# Side-chain substitutions in a minibinder for a NIPSNAP domain

The target was a NIPSNAP domain-containing protein from a Gammaproteobacteria bacterium.

Target sequence: MLYEIRNYHFNPELFEDYKTWARNEAGPYLRDNLDIVGFWVDSGIPAEINGEPMDALGSANITWIIRWEDMAQRESQFEATLTSPEWTDIFSRVPGGIDSYRRREAKFFEEL

Starting binder: QTPPELYSEFLDMVGEFLEQELDVLEEAKENGDYDDEEAFEETLREAYNKYQSYLFVKGDSDARMEALRAQQQQ

Here is the predicted structure of the unmutated complex.
Amino acid sequence: MLYEIRNYHFNPELFEDYKTWARNEAGPYLRDNLDIVGFWVDSGIPAEINGEPMDALGSANITWIIRWEDMAQRESQFEATLTSPEWTDIFSRVPGGIDSYRRREAKFFEEL
Amino acid sequence: QTPPELYSEFLDMVGEFLEQELDVLEEAKENGDYDDEEAFEETLREAYNKYQSYLFVKGDSDARMEALRAQQQQ
């Protein structure tokens, strides 16, 4: 199994609107079409960071994790899910459009 | 070519098509070249929506291609 961890730095000024949109529109669609381990937003509780300081963007405020059989499944299904007519409509309402994502990180992890 | 390279090339072609569609629609808007303003504005909005979704996926594809190139140079 392959785990894709996606960490986003979403524009903090639009973050409350993001939570509403994600809860009501993006989340249900993504859960119906992908094997979602979890889809979370920053709780507002201060992050506990020990070691090197974060850069100017700080910690990601959105994290979601997708489970895949392998990279081939990810290649065949992820982009198709995010280019469908239904997703295109949902994404047209993301708060502030694509520019609100200040950073997007995708990491690929194996289970121990 | 690898599958990620082939997909990246496909996305480049999709991007070119979508940009060309937007260019045509924006020129028609500037010239008033349409019969029904409400229907035309809906068509233009839909073209921009498709382009926004494309940009998200294209960004992920570009980041993947960058990561793969960095790996090959190690």

Nothing was measured in the laboratory: all structures and effects on binding are computed predictions.

## Round 1: Ser53Val/Leu55Val/Arg64Lys

In the binder's second helix, Ser53 hydrogen-bonded to target Thr88, Leu55 grazed target Ile98 and Arg104, and Arg64 lay against target Met71 and formed a salt bridge with target Glu75. The substitutions brought a large predicted loss, and no reliable pose emerged. Valine branches near the backbone and suits helices poorly, which may have contributed.

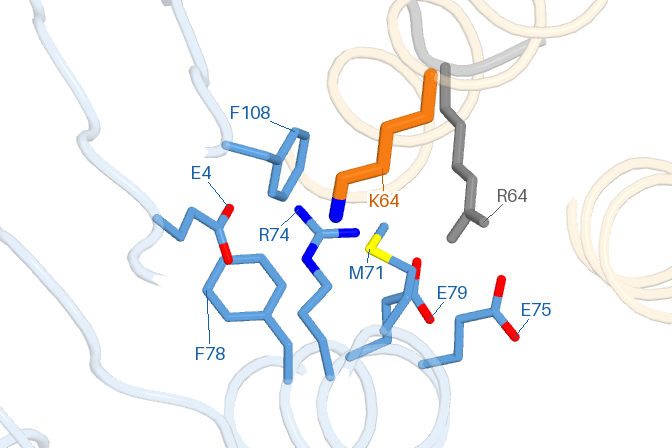
Arg64Lys overlaid on the earlier pose near target Met71, Arg74 and Glu75, with the old side chain gray, the new one orange and target residues blue. In every panel, a dashed line is a polar contact in that particular model; the text goes by what most predictions agree on, which may be fewer bonds.

## Round 2: Asp35Glu/Glu41Lys

Neither Asp35, in a binder loop, nor Glu41, in the second helix, touched the target consistently. The variant ranked far worse and could not be placed with confidence. The contacts did not explain this.

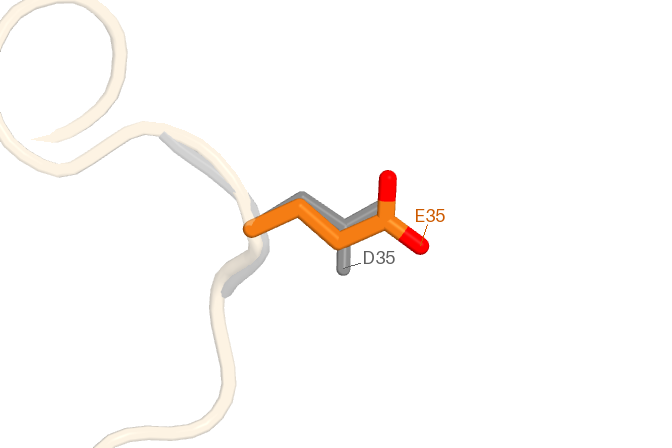
Asp35Glu overlaid on the earlier pose, with no target residue near enough to draw.

## Round 3: Phe10Arg/Leu22Val

Both positions lay in the binder's first helix, without stable target contacts. The pair gave a predicted gain and became the working design. Arg10 formed a salt bridge with target Glu79, while Val22 stayed out of contact. Binder Tyr54 gained packing on target Thr83, although Gln52 and Val57 lost some of theirs. The new charge pair was the likeliest benefit, but it was not tested alone.

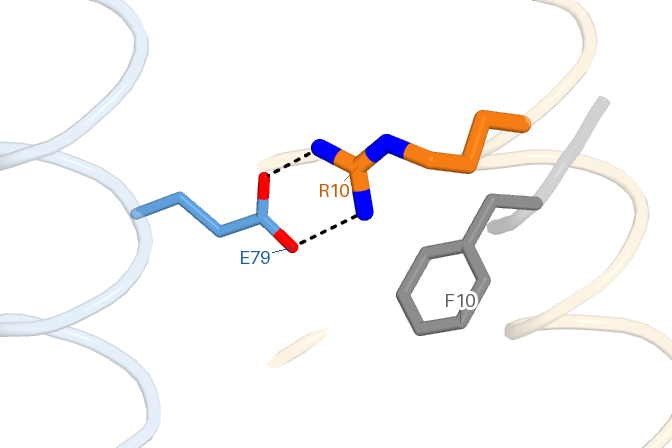
Phe10Arg beside target Glu79.

## Round 4: Tyr54Leu/Val57Arg

Binder Tyr54 rested on target Thr83, and Val57 on target Glu79. Replacing them was strongly disfavored by the calculation, which found no dependable pose. Leucine may have lacked the ring's reach, or arginine may have fitted badly beside the target's nonpolar Phe78 and Leu82.

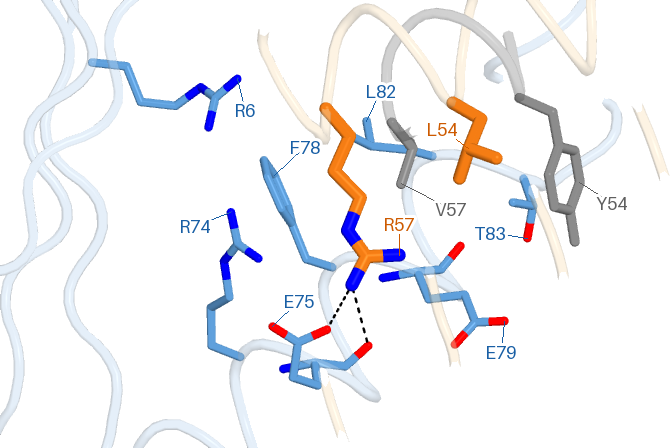
Val57Arg and Tyr54Leu near target Phe78, Glu79, Leu82 and Thr83.

## Round 5: Asp60Asn/Arg64Ala

Binder Asp60 formed salt bridges with Arg6 and Arg104 on the target's strands, while Arg64 now only brushed target Met71. The change was predicted to be highly damaging. Neither new residue held a contact, and binder Tyr7 and Tyr54 lost interactions, although Gln52 and Leu55 gained some. Asparagine is similar in size to aspartate but neutral, so the missing charge probably mattered.

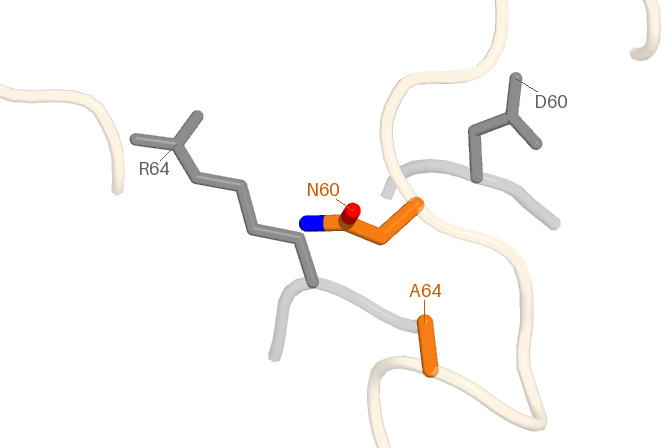
Asp60Asn and Arg64Ala, with the old binder overlaid on the new pose and no target residue in drawing range.

## Round 6: Gln1Arg/Ser53Ala/Arg64Gln

The binder's terminal Gln1 lay against target Ala72, Ser53 hydrogen-bonded to target Thr88, and Arg64 grazed target Met71. A large predicted loss followed. Arg1 packed against target Met71, which Gln64 only skimmed, and binder Tyr54 left target Thr83. Ala53 still touched target Thr88 but may have been too small to make up for the lost hydrogen bond.

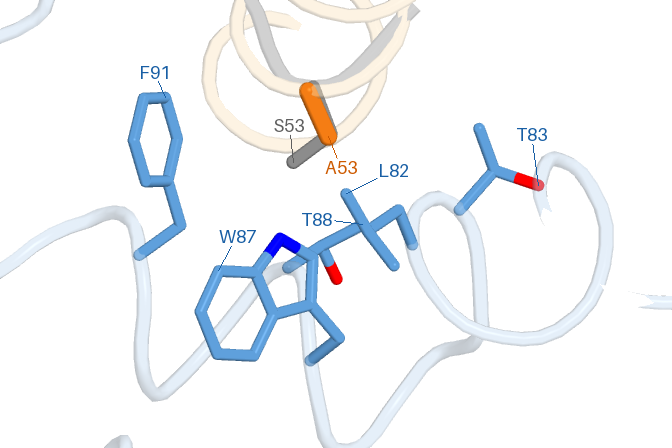
Ser53Ala near target Leu82, Trp87, Thr88 and Phe91.

## Round 7: Lys50Leu/Tyr54Phe

Binder Lys50 made marginal contact with target Thr88, and Tyr54 packed against target Thr83. This variant ranked worse than the working design. Leu50 settled on target Thr88 and binder Val57 regained target Leu82, but Phe54 only grazed target Thr83. The tyrosine hydroxyl may have helped seat the ring at this polar edge.

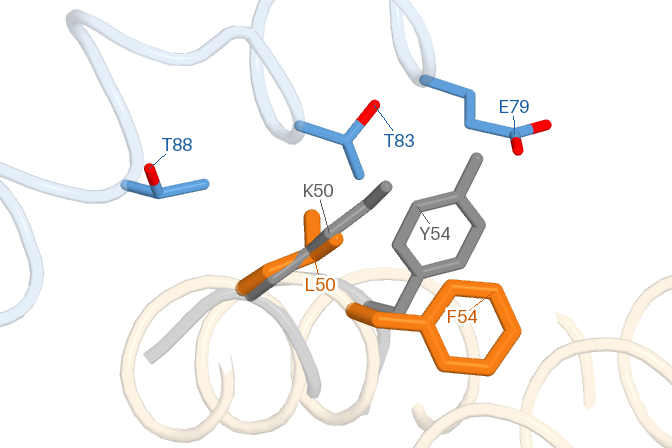
Tyr54Phe and Lys50Leu near target Glu79, Thr83 and Thr88.

## Round 8: Leu6Glu/Ser53Met/Val57Leu

Leu6, in the binder's first helix, had no lasting contact, whereas Ser53 hydrogen-bonded to target Thr88 and Val57 touched target Glu79. The calculation favored the set, and it became the working design. Glu6 remained out of contact, but Met53 packed against target Leu82, Trp87, Thr88 and Phe91, and Leu57 reached target Phe78. Binder Tyr54 gained packing on target Glu79, while Tyr7 lost its hydrogen bond there and Phe56 left target Leu82. The longer side chains probably covered this hydrophobic patch well enough to outweigh the lost interactions.

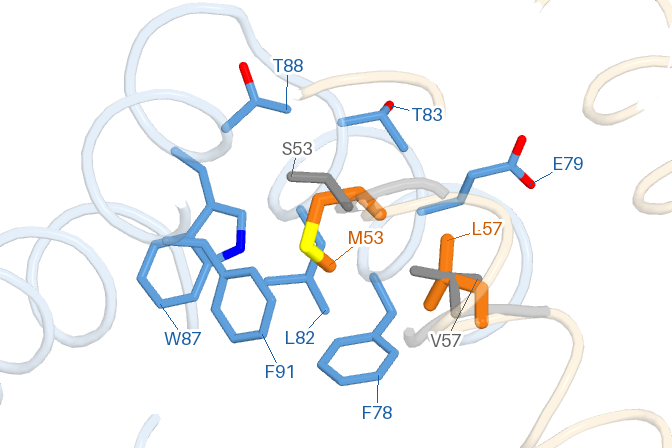
Ser53Met and Val57Leu against target Phe78, Leu82, Trp87 and Phe91.

## Round 9: Tyr54Phe/Phe56Leu/Arg64Lys

Binder Tyr54 hydrogen-bonded to target Glu79, Phe56 nestled among target Phe91, Ile98, Tyr101 and Arg104, and Arg64 brushed target Met71. The variant ranked far worse, with no credible pose. Phenylalanine cannot make the hydroxyl's bond, and leucine probably underfilled the space left by the aromatic ring at 56.

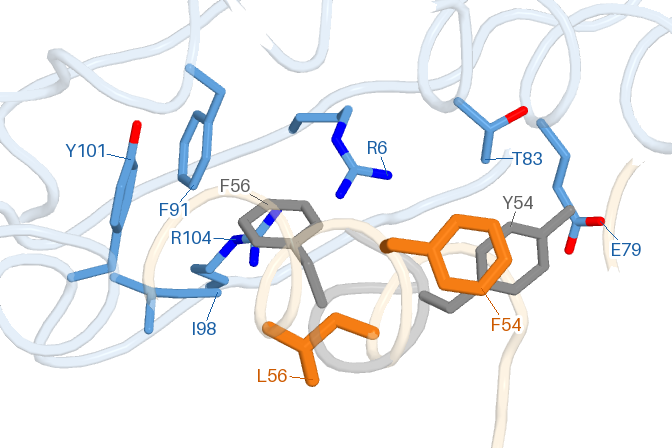
Phe56Leu and Tyr54Phe near target Glu79, Phe91, Ile98 and Tyr101.

## Round 10: Thr2Leu/Leu11Trp/Asp60Glu

Thr2, near the binder's terminus, hydrogen-bonded to target Glu75, Leu11 skimmed target Glu79, and Asp60 paired with target Arg6 and Arg104. The predicted loss was large, and the pose became uncertain. Glutamate kept the charge, so its extra length may have mattered, although the bulky tryptophan or the lost threonine hydroxyl could equally have been responsible.

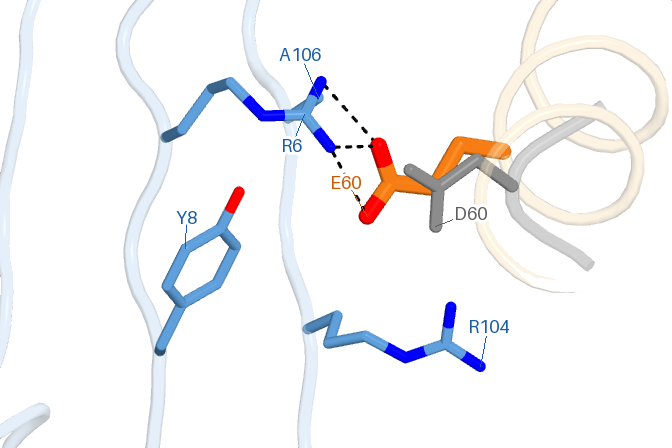
Asp60Glu near target Arg6, Tyr8 and Arg104.

## Round 11: Thr2Ala/Met53Phe/Phe56Tyr

Binder Thr2 hydrogen-bonded to target Glu75, while Met53 and Phe56 flanked target Phe91. These substitutions were strongly disfavored. The pose shifted, and Ala2 made no stable contact. Phe53 lost target Thr88, Tyr56 lost target Phe91 and Tyr101, and binder Tyr54 parted from target Glu79, despite new binder contacts with target Ser92. A rigid ring at 53 and an added hydroxyl at 56 may have crowded the patch.

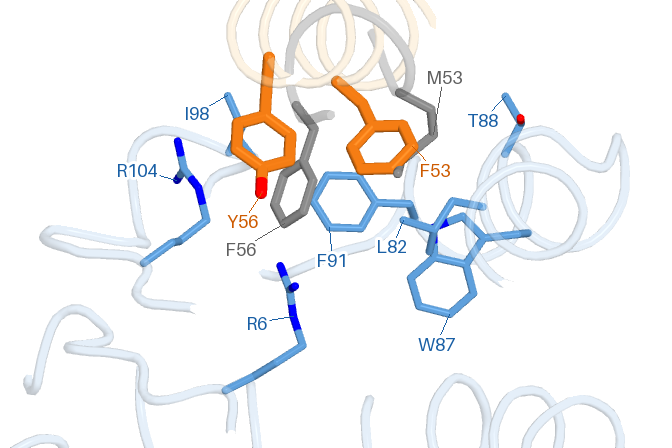
Phe56Tyr and Met53Phe near target Trp87, Phe91, Ile98 and Arg104.

## Round 12: Thr2Asn/Tyr54Ser/Phe56Lys

Binder Thr2 and Tyr54 hydrogen-bonded to target Glu75 and Glu79, respectively, and Phe56 packed between target Phe91 and Arg104. The variant ranked far worse and had no trustworthy placement. Serine was probably too short to replace tyrosine, and lysine would have brought a positive charge into a largely nonpolar site beside an arginine.

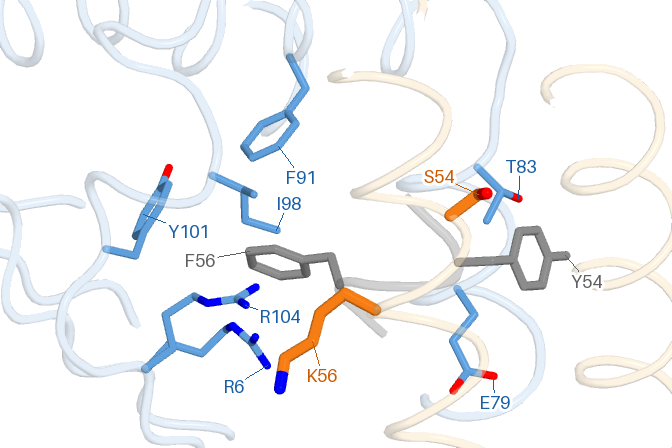
Phe56Lys and Tyr54Ser near target Glu79, Phe91 and Arg104.

## Round 13: Gln52Glu/Met53Ile/Asp60His

Binder Gln52 grazed target Ile98, Met53 covered the patch around target Trp87, and Asp60 bridged target Arg6 and Arg104. The calculation predicted a large loss and gave no reliable complex. Histidine removed the negative charge at 60, and branched isoleucine may have lacked methionine's reach.

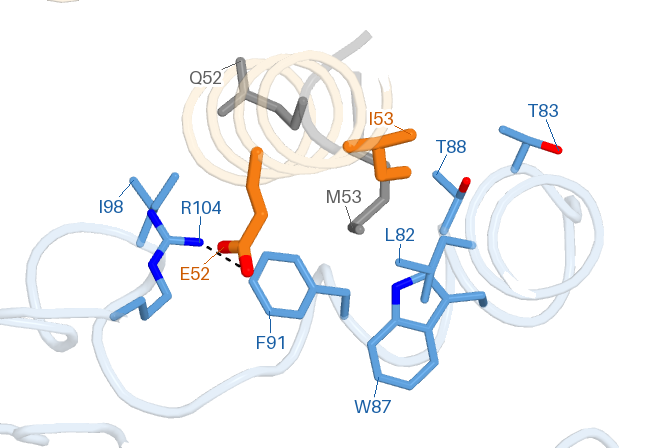
Met53Ile and Gln52Glu near target Trp87, Phe91 and Ile98.

## Round 14: Lys50Tyr/Met53Leu/Asp60Tyr

Binder Lys50 lightly touched target Thr83 and Thr88, Met53 lay on the hydrophobic patch, and Asp60 faced the target arginines. The set was predicted to be severely damaging, leaving the pose unresolved. A bulky, neutral tyrosine at 60 could have accounted for this, so leucine's suitability at 53 remained unclear.

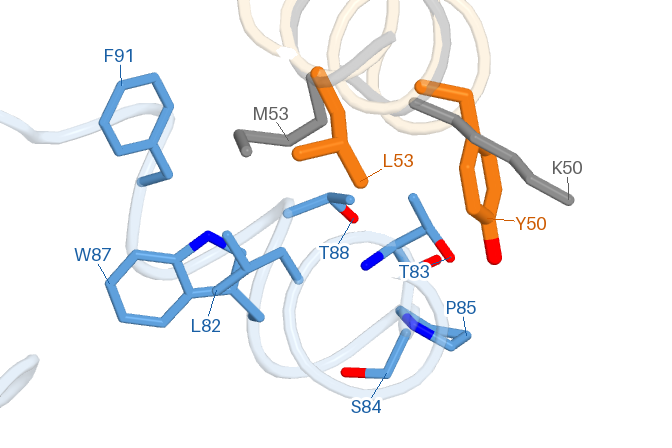
Met53Leu and Lys50Tyr overlaid on the earlier pose near target Leu82, Thr83 and Thr88.

## Round 15: Gln1Val/Leu11Asn

Binder Gln1 rested on target Met71, and Leu11 brushed target Glu79. The pair ranked far worse, with no convincing pose. Such peripheral contacts explained little, although asparagine may have destabilized the binder's first helix.

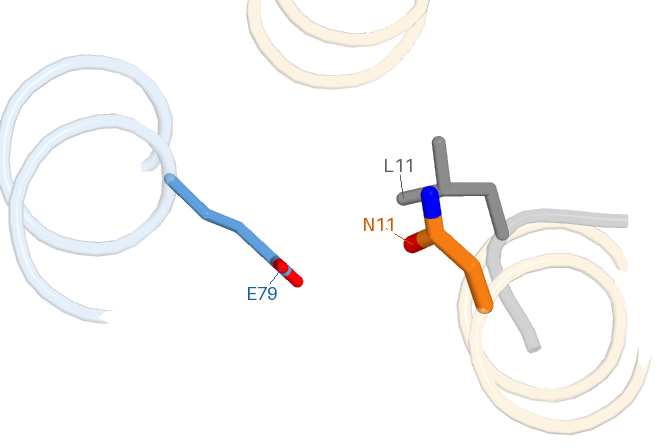
Leu11Asn overlaid on the earlier pose beside target Glu79.

## Round 16: Pro4Ala/Val14Lys/Lys50Ala

Pro4 and Val14, in the binder's first helix, lacked steady contacts, and Lys50 skimmed target Thr83 and Thr88. The substitutions were predicted to be advantageous and were carried into the working design. Lys14 formed a salt bridge with target Glu79, while Ala4 and Ala50 grazed target Glu75 and Thr88, respectively. Binder Arg10 gained a hydrogen bond to the backbone of target Glu75, and Arg64 regained its salt bridge there, although Thr2 lost a backbone bond. Better charge pairing along this acidic helix was a plausible cause, but no substitution was isolated.

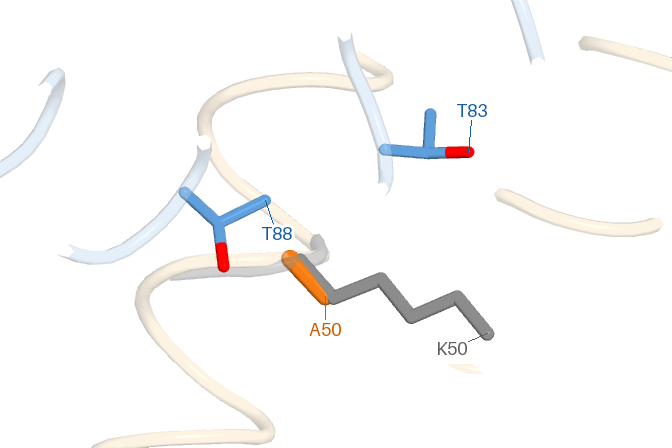
Lys50Ala near target Thr83 and Thr88.

## Round 17: Leu55Arg/Leu57Glu/Asp60Lys

Binder Leu55 grazed target Ile98, Leu57 packed against target Phe78 and Glu79, and Asp60 paired with target Arg6 and Arg104. The result was a large predicted loss without a dependable pose. Like-charge repulsion was a likely reason, with Glu57 placed beside target Glu79 and Lys60 beside the target arginines.

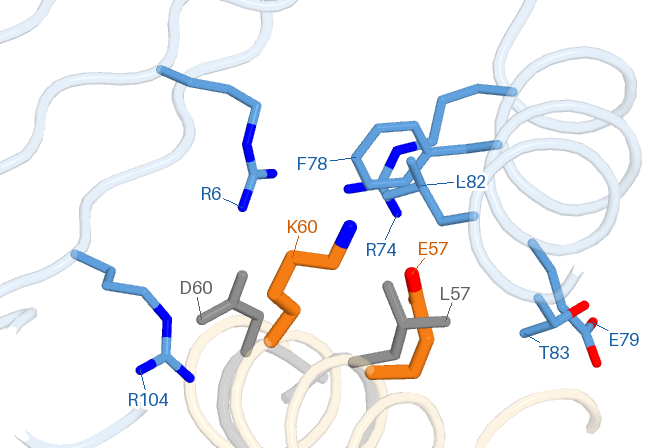
Leu57Glu and Asp60Lys overlaid on the earlier pose near target Arg6, Phe78, Glu79 and Arg104.

## Final design and target preferences

The best design came from round 16 and combined the substitutions of rounds 3, 8 and 16. It ranked far better than the starting binder, with a confidently predicted interface.

Final binder: QTPAEEYSERLDMKGEFLEQEVDVLEEAKENGDYDDEEAFEETLREAYNAYQMYLFLKGDSDARMEALRAQQQQ

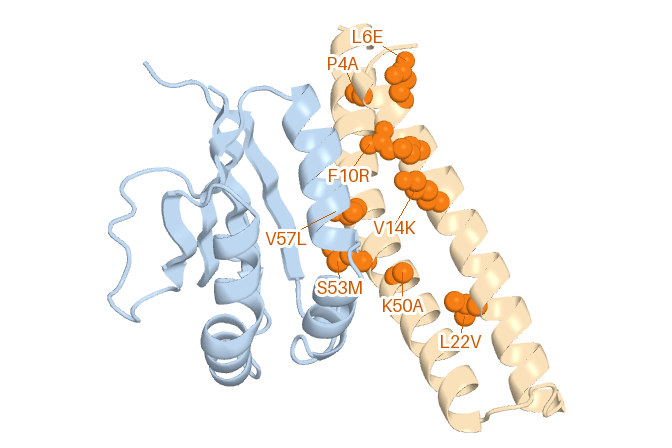
The final complex, with the target pale blue, the binder pale orange and side chains that differ from the start as orange spheres.

The predictions favored a hydrophobic center on the binder's second helix: flexible Met53 against target Leu82, Trp87 and Phe91, aromatic Phe56 among target Phe91, Ile98 and Tyr101, and Leu57 against target Phe78. Around it, they favored complementary polar groups. Binder Asp60 supplied a short acidic side chain for target Arg6 and Arg104. Binder Arg10, Lys14 and the Tyr54 hydroxyl engaged target Glu79, while binder Arg64 and Arg45 paired with target Glu75 and Asp89, respectively.

Every variant that replaced binder Tyr54, Phe56, Asp60 or Arg64 was disfavored, even when the replacement was conservative. So were those carrying a charge at 57, or a β-branched or aromatic residue at 53. Because substitutions always came in groups, these patterns are inferences, but the predictions favor keeping the center nonpolar and closely fitted and adding opposite charges at its rim.